# Side-chain changes in a nanobody against ribosomal protein bL25

A phenylalanine in a β-strand is the only aromatic residue in the site considered here, a surface of strands, loops and helices on the large ribosomal subunit protein bL25 from Clostridia. The binder is a 118-residue nanobody. All structures and outcomes are computed, and none has been measured in the laboratory.

Target sequence, possibly a single domain: MNSINEKLKEGFIMESIAFNISERNEKGKKVRRNGEIPCIVYGEDIHKSTSAKMSKRDVNELLTYPKSSMFSLNLNGKVENCVVKELQKDNFGKVIHIDFQNVRKDEKIKLKIPVTFLGEGMLESKQLLLETFLNEIELHGEVDKLPAEIECDASNLEYGNKICAKDLTLPEGIELGVDEDLVIAKVEGNVTVTEDEEEEK

Starting nanobody: QVQLVESGGGLVQPGGSLRLSCAASGFTFHIAIFNWYRQVPGQGLEWVTSIDKYGDTQYADSVKGRFTVSRDNPKSTVSLQMNSLKPEDTGVYYCMAVIQRRFPELHWGQGTQVTVSS

Here is the predicted structure of the unmutated complex.
């Protein structure tokens, strides 16, 4: 949310999501003790990686962007175009480590993309409940084409209806990274009364 | 159009100082990251320093304590103050901007010659 508001304040165009990072020799625990966040930058060869670190301020800014965002990482003058492959958080939700994956513009990758369900208020007005099993789904496609989120409208579903991965509307060129029959949500009855409060029909 | 123009190079004696300037246009200056590089005769391109959008800096070990990079966002200018210059600092100095629109963009200036010689 903060990133969207900042983009609007800057004249409705966001032009840079680039960060300076530093190489490190120290282990992640020492990096965090010094007030920074350890990270790993994986190149095209997954067996080749660079241990790095970045400031908490930069990590906080990074967290304001969609999970499918690309970032330019400036490592002592060597610029890598990357996505966040993995974020590790502690029990309090603080980021403790970041995995970056170098990507080319036309490279296909797999990335977990949030699913947002719309119309839950409509279901509740019908005394129905949308039980969600997943709030993210793995998608496969070119980095440029991966969406920030998938919206799924549940407003017209009825008791017992299911939403499967195949029911999601995907952008052109984007494929499911999971079984198409995977159930991600189901419409159930809303249990809202006790026996003492139950009303006659 | 994105444009970077370096200036301020020249001939200086060992121990002297120079201030390079990089004038930028055609993009949103205050959110970009800038690098300085140098091309030393007989060697490849060498990274010298970086400055991020918050004004935080990084330096190559060979120039730490002698060089200072700064940015003037209202004037869209990055400067490199070079003190205690040595003959090995001789080379063509390039300013480079890193911006990320939909795609990463690296934009280079034409370079300015710095010669440290008696």
């Amino acid at each position: 949310m903060n990133s969207i508001n900042e983009k609007l304040k800057e004249g409705f165009i966001m032009e840079s999501i680039a960060f300076n990072i530093s190489e490190r020799n120290e282990k992640g625990k020492k990096v965090r003790r010094n007030g920074e966040i350890p990270c790993i930058v994986y190149g095209e060869d997954i067996h080749k990686s660079t241990s790095a670190k970045m400031s908490k301020r930069d990590v906080n800014e990074l967290l304001t962007y969609p999970k499918s965002s690309m970032f330019s990482l400036n490592l002592n003058g060597k610029v890598e175009n990357c996505v966040v492959k993995e974020l590790q958080k502690d029990n309090f939700g603080k980021v403790i480590h970041i995995d970056f994956q170098n990507v080319r513009k036309d490279e296909k990758i797999k990335l977990k993309i949030p699913v947002t369900f719309l119309g839950e208020g409509m279901l509740e007005s019908k005394q129905l409940l949308l039980e969600t099993f997943l709030n993210e789904i793995e998608l496969h496609g070119e980095v440029d084409k991966l969406p920030a989120e998938i919206e799924c409208d549940a407003s017209n579903l009825e008791y017992g209806n299911k939403i499967c991965a195949k029911d999601l509307t995907l952008p052109e060129g984007i494929e499911l990274g999971v079984d198409e029959d995977l159930v991600i949500a189901k419409v159930e009855g809303n249990v809202t009364v006790t026996e003492d409060e139950e009303e006659e029909k | 159009q994105v444009q970077l123009v370096e200036s301020g190079g020249g001939l200086v004696q060992p121990g002297g100082s120079l201030r390079l300037s990089c004038a930028a246009s055609g993009f949103t200056f205050h959110i970009a990251i800038f690098n300085w590089y140098r091309q030393v005769p007989g060697q490849g391109l060498e990274w010298v320093t970086s400055i991020d959008k918050y004004g935080d800096t990084q330096y190559a070990d060979s120039v730490k304590g002698r060089f200072t990079v700064s940015r003037d966002n209202p004037k869209s200018t990055v400067s490199l103050q070079m003190n205690s210059l040595k003959p090995e600092d001789t080379g063509v100095y390039y300013c480079m901007a890193v911006i990320q629109r939909r795609f990463p963009e690296l934009h280079w200036g034409q370079g300015t010659q710095v010669t440290v010689s008696s």

Numbering is sequential along each chain and follows no antibody scheme. Each design is compared with its parent, the best design up to that point.

## Gln100 to Tyr

Changing the binder's Gln100 to Tyr causes a large predicted loss. In the parent, this CDR3 glutamine rests against target Ser16 and Ile17, hydrogen-bonds to Ser72, and forms a backbone-to-backbone hydrogen bond with Ser16. The variant cannot be placed reliably on the target, perhaps because a rigid ring does not fit where the two backbones meet. The starting design remains the parent.

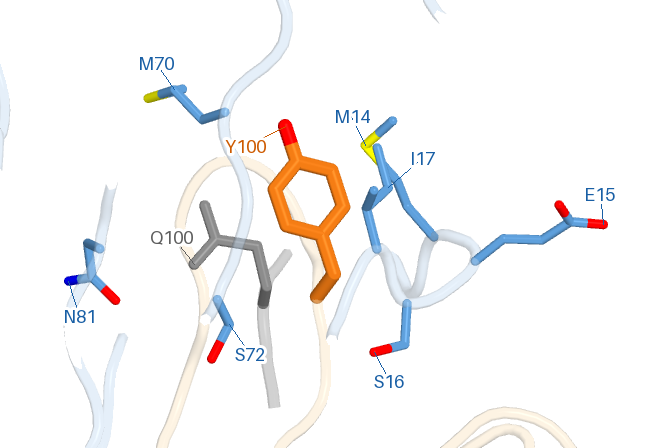
Gln100 to Tyr near target Ser16, Ile17 and Ser72, with the old side chain gray, the new one orange and target residues blue. Each close-up shows one of several predicted models, with close polar atoms joined by dashes; the text goes by what most predictions agree on, which may be fewer bonds.

## Phe103 to Trp

With Trp in place of the binder's Phe103, the modelled interaction gets stronger. The CDR3 phenylalanine lies against target Lys105 and Asp144. Tryptophan keeps both, extends to Met70, Arg104 and Val143, and hydrogen-bonds to Asp144. The larger indole probably suits this patch because it covers more nonpolar surface and offers an NH donor that phenylalanine lacks. Trp103 is carried forward.

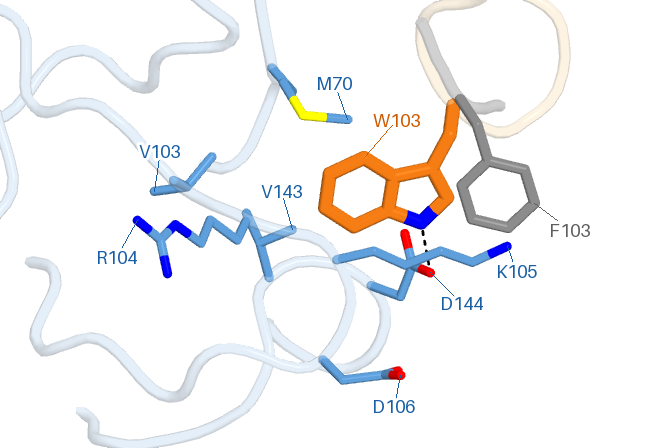
Phe103 to Trp among target Met70, Arg104, Lys105, Val143 and Asp144.

## Ile33 to His

Replacing the binder's Ile33 with His is computed to be highly unfavorable. This CDR1 isoleucine sits on the target strand at Ala18, Phe19 and Asn20, whereas the histidine variant has no dependable binding geometry. A flat, polar imidazole may be a poor substitute for a branched hydrocarbon on this surface. Ile33 stays.

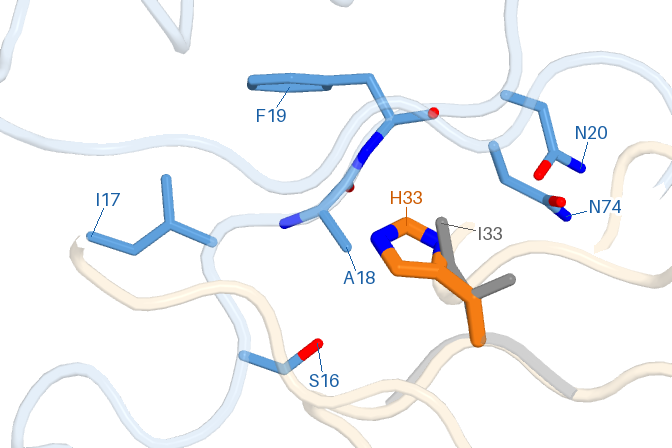
Ile33 to His, laid onto the parent's pose, beside target Ala18, Phe19 and Asn20.

## Ser50 to Asn

The design changing binder Ser50 to Asn scores far below the parent. In CDR2, the serine hydroxyl hydrogen-bonds to target Asn74. Asparagine can also form hydrogen bonds, yet no convincing complex emerges, which suggests that the longer amide lacks the room or the geometry to do so here. Serine is retained.

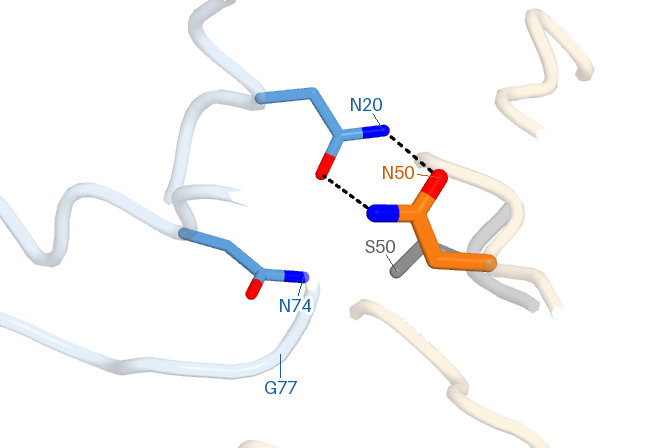
Ser50 to Asn near target Asn20, Asn74 and Gly77.

## Gln100 to Glu

Changing binder Gln100 to Glu weakens the modelled interaction. In the current parent, glutamine touches target Ser16 and Ile17 and hydrogen-bonds to the Met70 backbone. Glutamate keeps only the contact with Ile17. Since the two side chains are almost the same size, the likely cost is a charge held against the target without a compensating partner. The change is dropped.

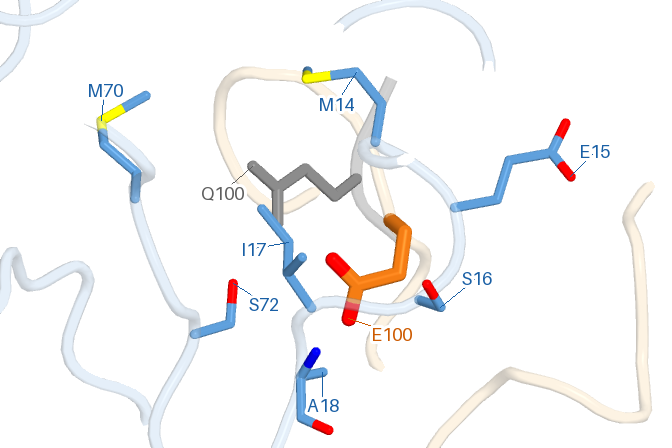
Gln100 to Glu near target Ser16, Ile17 and Met70.

## Thr28 to Arg

Exchanging the binder's Thr28 for Arg leaves the predicted interaction about the same. This CDR1 threonine has no persistent target contact in the parent. Arginine reaches target Glu15 and forms a salt bridge, while binder Gln100 loses its hydrogen bond to the Met70 backbone. These effects may cancel, or the ion pair may be worth little in competition with water. Thr28 is kept.

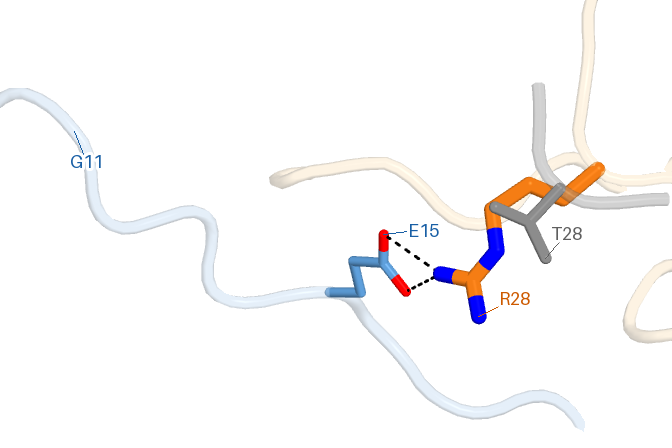
Thr28 to Arg with target Gly11 and Glu15.

## Gln100 to Ala

Shortening binder Gln100 to Ala brings a predicted gain. Alanine gives up the hydrogen bond to the target's Met70 backbone but lies against Ser16, Ile17 and now Ala18. Elsewhere, contact with target Asn20 passes from binder Gln58 to Asp52, hinting at a small shift in seating. Together with the Tyr and Glu results, this suggests that a small, uncharged residue lets CDR3 settle best against the strand. Ala100 joins Trp103 in the parent.

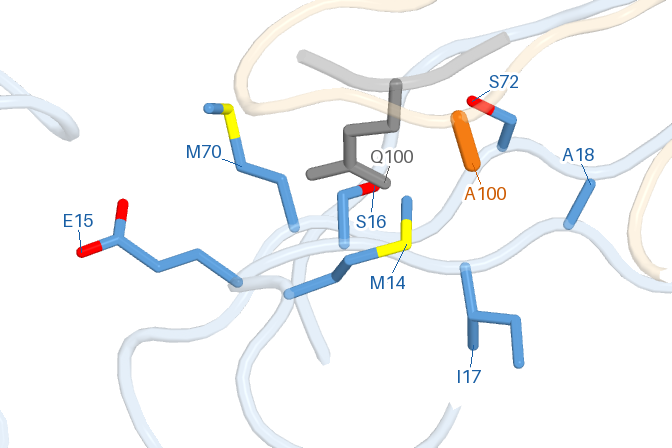
Gln100 to Ala beside target Ser16, Ile17, Ala18 and Met70.

## Arg102 to Lys

The design changing binder Arg102 to Lys scores level with the parent. The CDR3 arginine lies on target Met70 and Asp144 and forms a salt bridge with the latter, while lysine only touches Asp144. Binder Ala100 also loses contact with target Ser16, and Gln58 regains Asn20. The salt bridge appears dispensable, and the parent is unchanged.

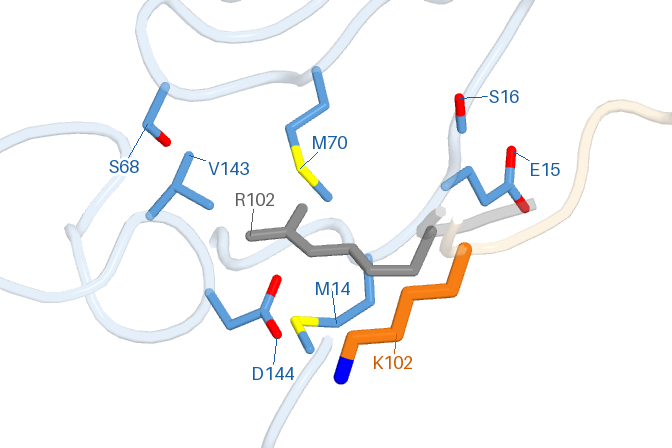
Arg102 to Lys near target Met70 and Asp144.

## Tyr54 to Gln

Changing binder Tyr54 to Gln is computed to be neutral. In CDR2, tyrosine leans on target Arg57 and hydrogen-bonds to Glu61, both helical residues. Glutamine preserves the Arg57 contact without the hydrogen bond, and binder Gln58 again meets target Asn20. Neither the ring nor its bond seems essential, but with nothing gained, Tyr54 stays.

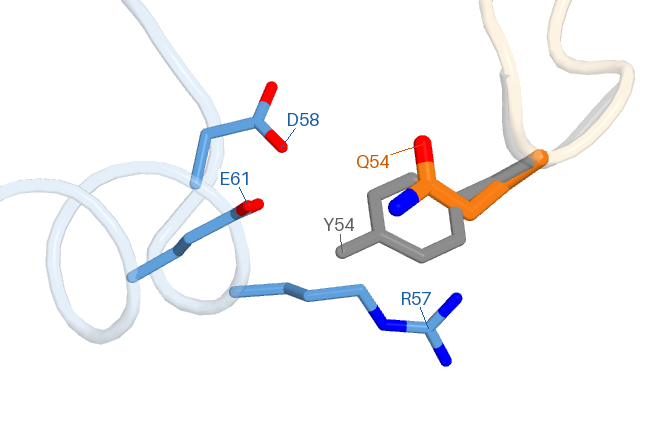
Tyr54 to Gln beside target Arg57, Asp58 and Glu61.

## His30 to Gln

Substituting Gln for the binder's His30 makes no appreciable predicted difference. Neither side chain engages the target consistently from this CDR1 position, which probably explains the tolerance. The contact between binder Gln58 and target Asn20 returns here too, without evident benefit. His30 is retained.

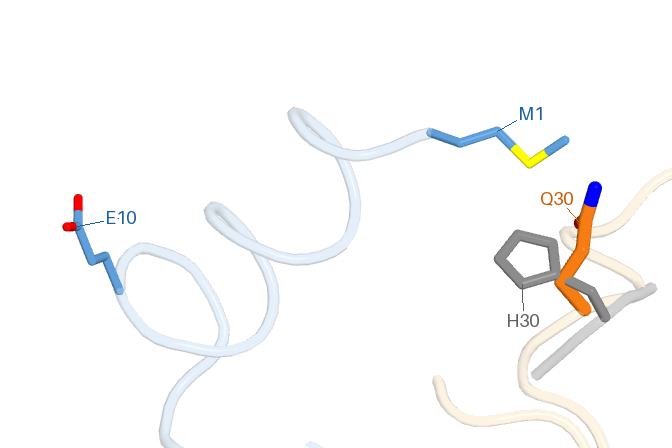
His30 to Gln with target Met1 and Glu10.

## Lys53 to Pro

When binder Lys53 becomes Pro, the modelled interaction gets weaker. The CDR2 lysine forms a salt bridge with target Glu61, whereas proline makes no lasting contact. Proline also removes a backbone NH and restricts the loop, so the loss could reflect either the missing polar contact or an altered conformation. It is not carried forward.

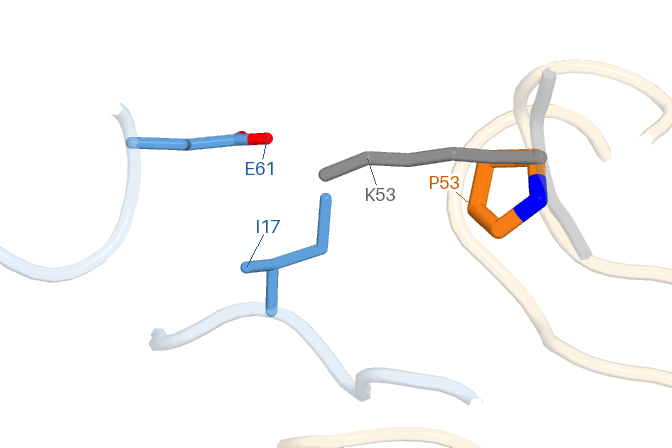
Lys53 to Pro with target Ile17 and Glu61.

## Arg102 to His

With binder Arg102 changed to His, the computed interaction is essentially unaltered. Histidine only grazes target Met70 and gives up arginine's salt bridge with Asp144. As with lysine, these contacts seem to matter little, possibly because the neighboring binder Trp103 already engages both residues. Arg102 remains.

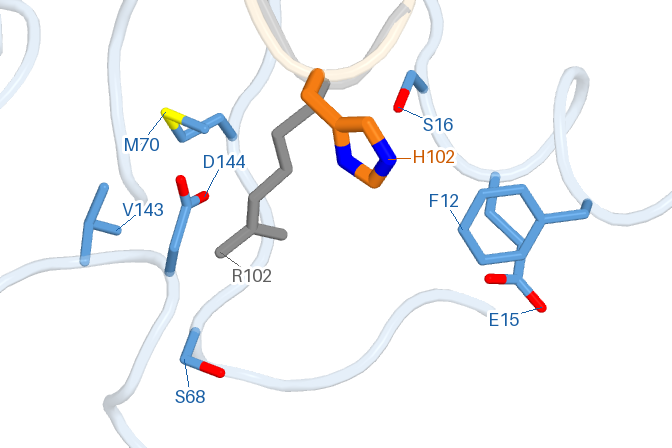
Arg102 to His near target Met70, Val143 and Asp144.

## Pro104 to Ala

Changing binder Pro104 to Ala is computed to be favorable. The CDR3 proline rests against target Asn81, whereas alanine hydrogen-bonds to that residue through its own backbone. Removing the ring frees a backbone NH and relaxes the loop, and either could make this bond possible. Ala104 enters the parent alongside Ala100 and Trp103.

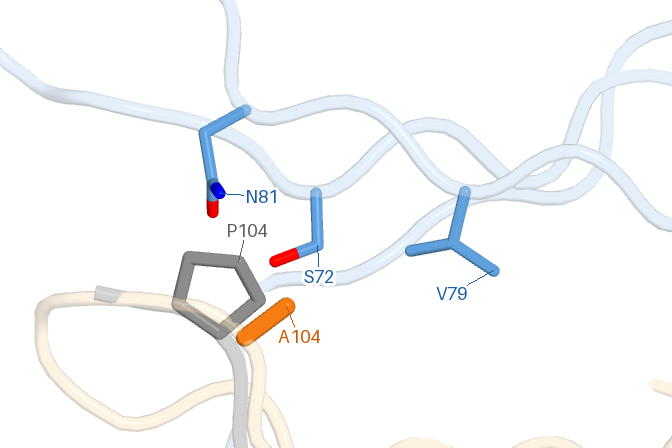
Pro104 to Ala beside target Ser72, Val79 and Asn81.

## Lys53 to Gln

The design with binder Lys53 changed to Gln scores about the same as the parent. Glutamine trades the salt bridge with target Glu61 for a hydrogen bond to the Ala18 backbone. A positive charge therefore seems unnecessary, and the earlier loss with proline more plausibly reflects loop restriction or the lack of any polar contact. Lys53 is kept.

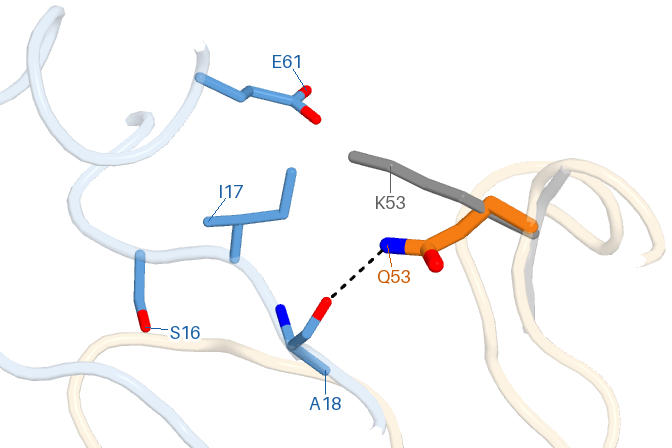
Lys53 to Gln with target Ala18 and Glu61.

## Arg102 to Lys

Changing binder Arg102 to Lys, now with Ala104 present, gives neither a predicted gain nor a loss. In this parent, arginine touches target Met70, hydrogen-bonds to the Val143 backbone and pairs with Asp144. Lysine retains only Met70, and binder Ala100 again loses target Ser16. Arginine's polar contacts evidently add little in the model, and the parent stands.

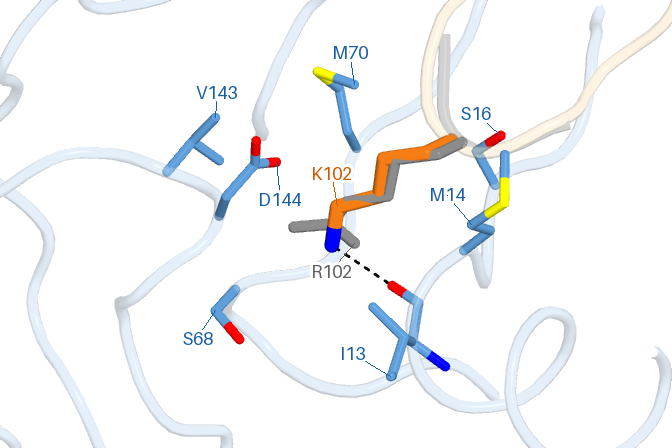
Arg102 to Lys near target Ser16, Met70, Val143 and Asp144.

## The resulting nanobody

The best design combines Gln100 to Ala, Phe103 to Trp and Pro104 to Ala, all in CDR3. It scores far above the starting nanobody, and its interface is predicted with confidence.

Final sequence: QVQLVESGGGLVQPGGSLRLSCAASGFTFHIAIFNWYRQVPGQGLEWVTSIDKYGDTQYADSVKGRFTVSRDNPKSTVSLQMNSLKPEDTGVYYCMAVIARRWAELHWGQGTQVTVSS

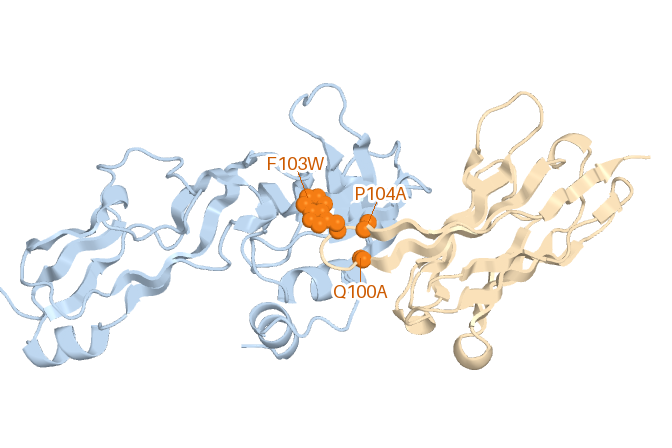
The final complex, with the target pale blue, the binder pale orange and the side chains that differ from the start as orange spheres.

## What this target wants from a binder

Along target Ser16 to Asn20, the predictions favor compact nonpolar side chains: alanine at binder position 100 and isoleucine at 33. They favor a small hydroxyl at 50, facing target Asn74, and a backbone free to hydrogen-bond at 104, facing Asn81. Added bulk pays at 103, where tryptophan spreads over target Met70, Val103 to Lys105, Val143 and Asp144.

Binder Asn35, Tyr37, Trp47, Val98 and Leu106 meet the target between Asn74 and Val79, while Asp52 and Asp56 pair with Arg57 and Gln58 bonds to Ile21 and Ser22. These positions are untested, so their individual importance is unknown.

Positions 28, 30, 54 and 102 tolerate the changes tried, and 53 accepts lysine or glutamine. The predictions argue against tyrosine or glutamate at 100, histidine at 33, asparagine at 50 and proline at 53, and they generally favor a close steric fit over additional salt bridges.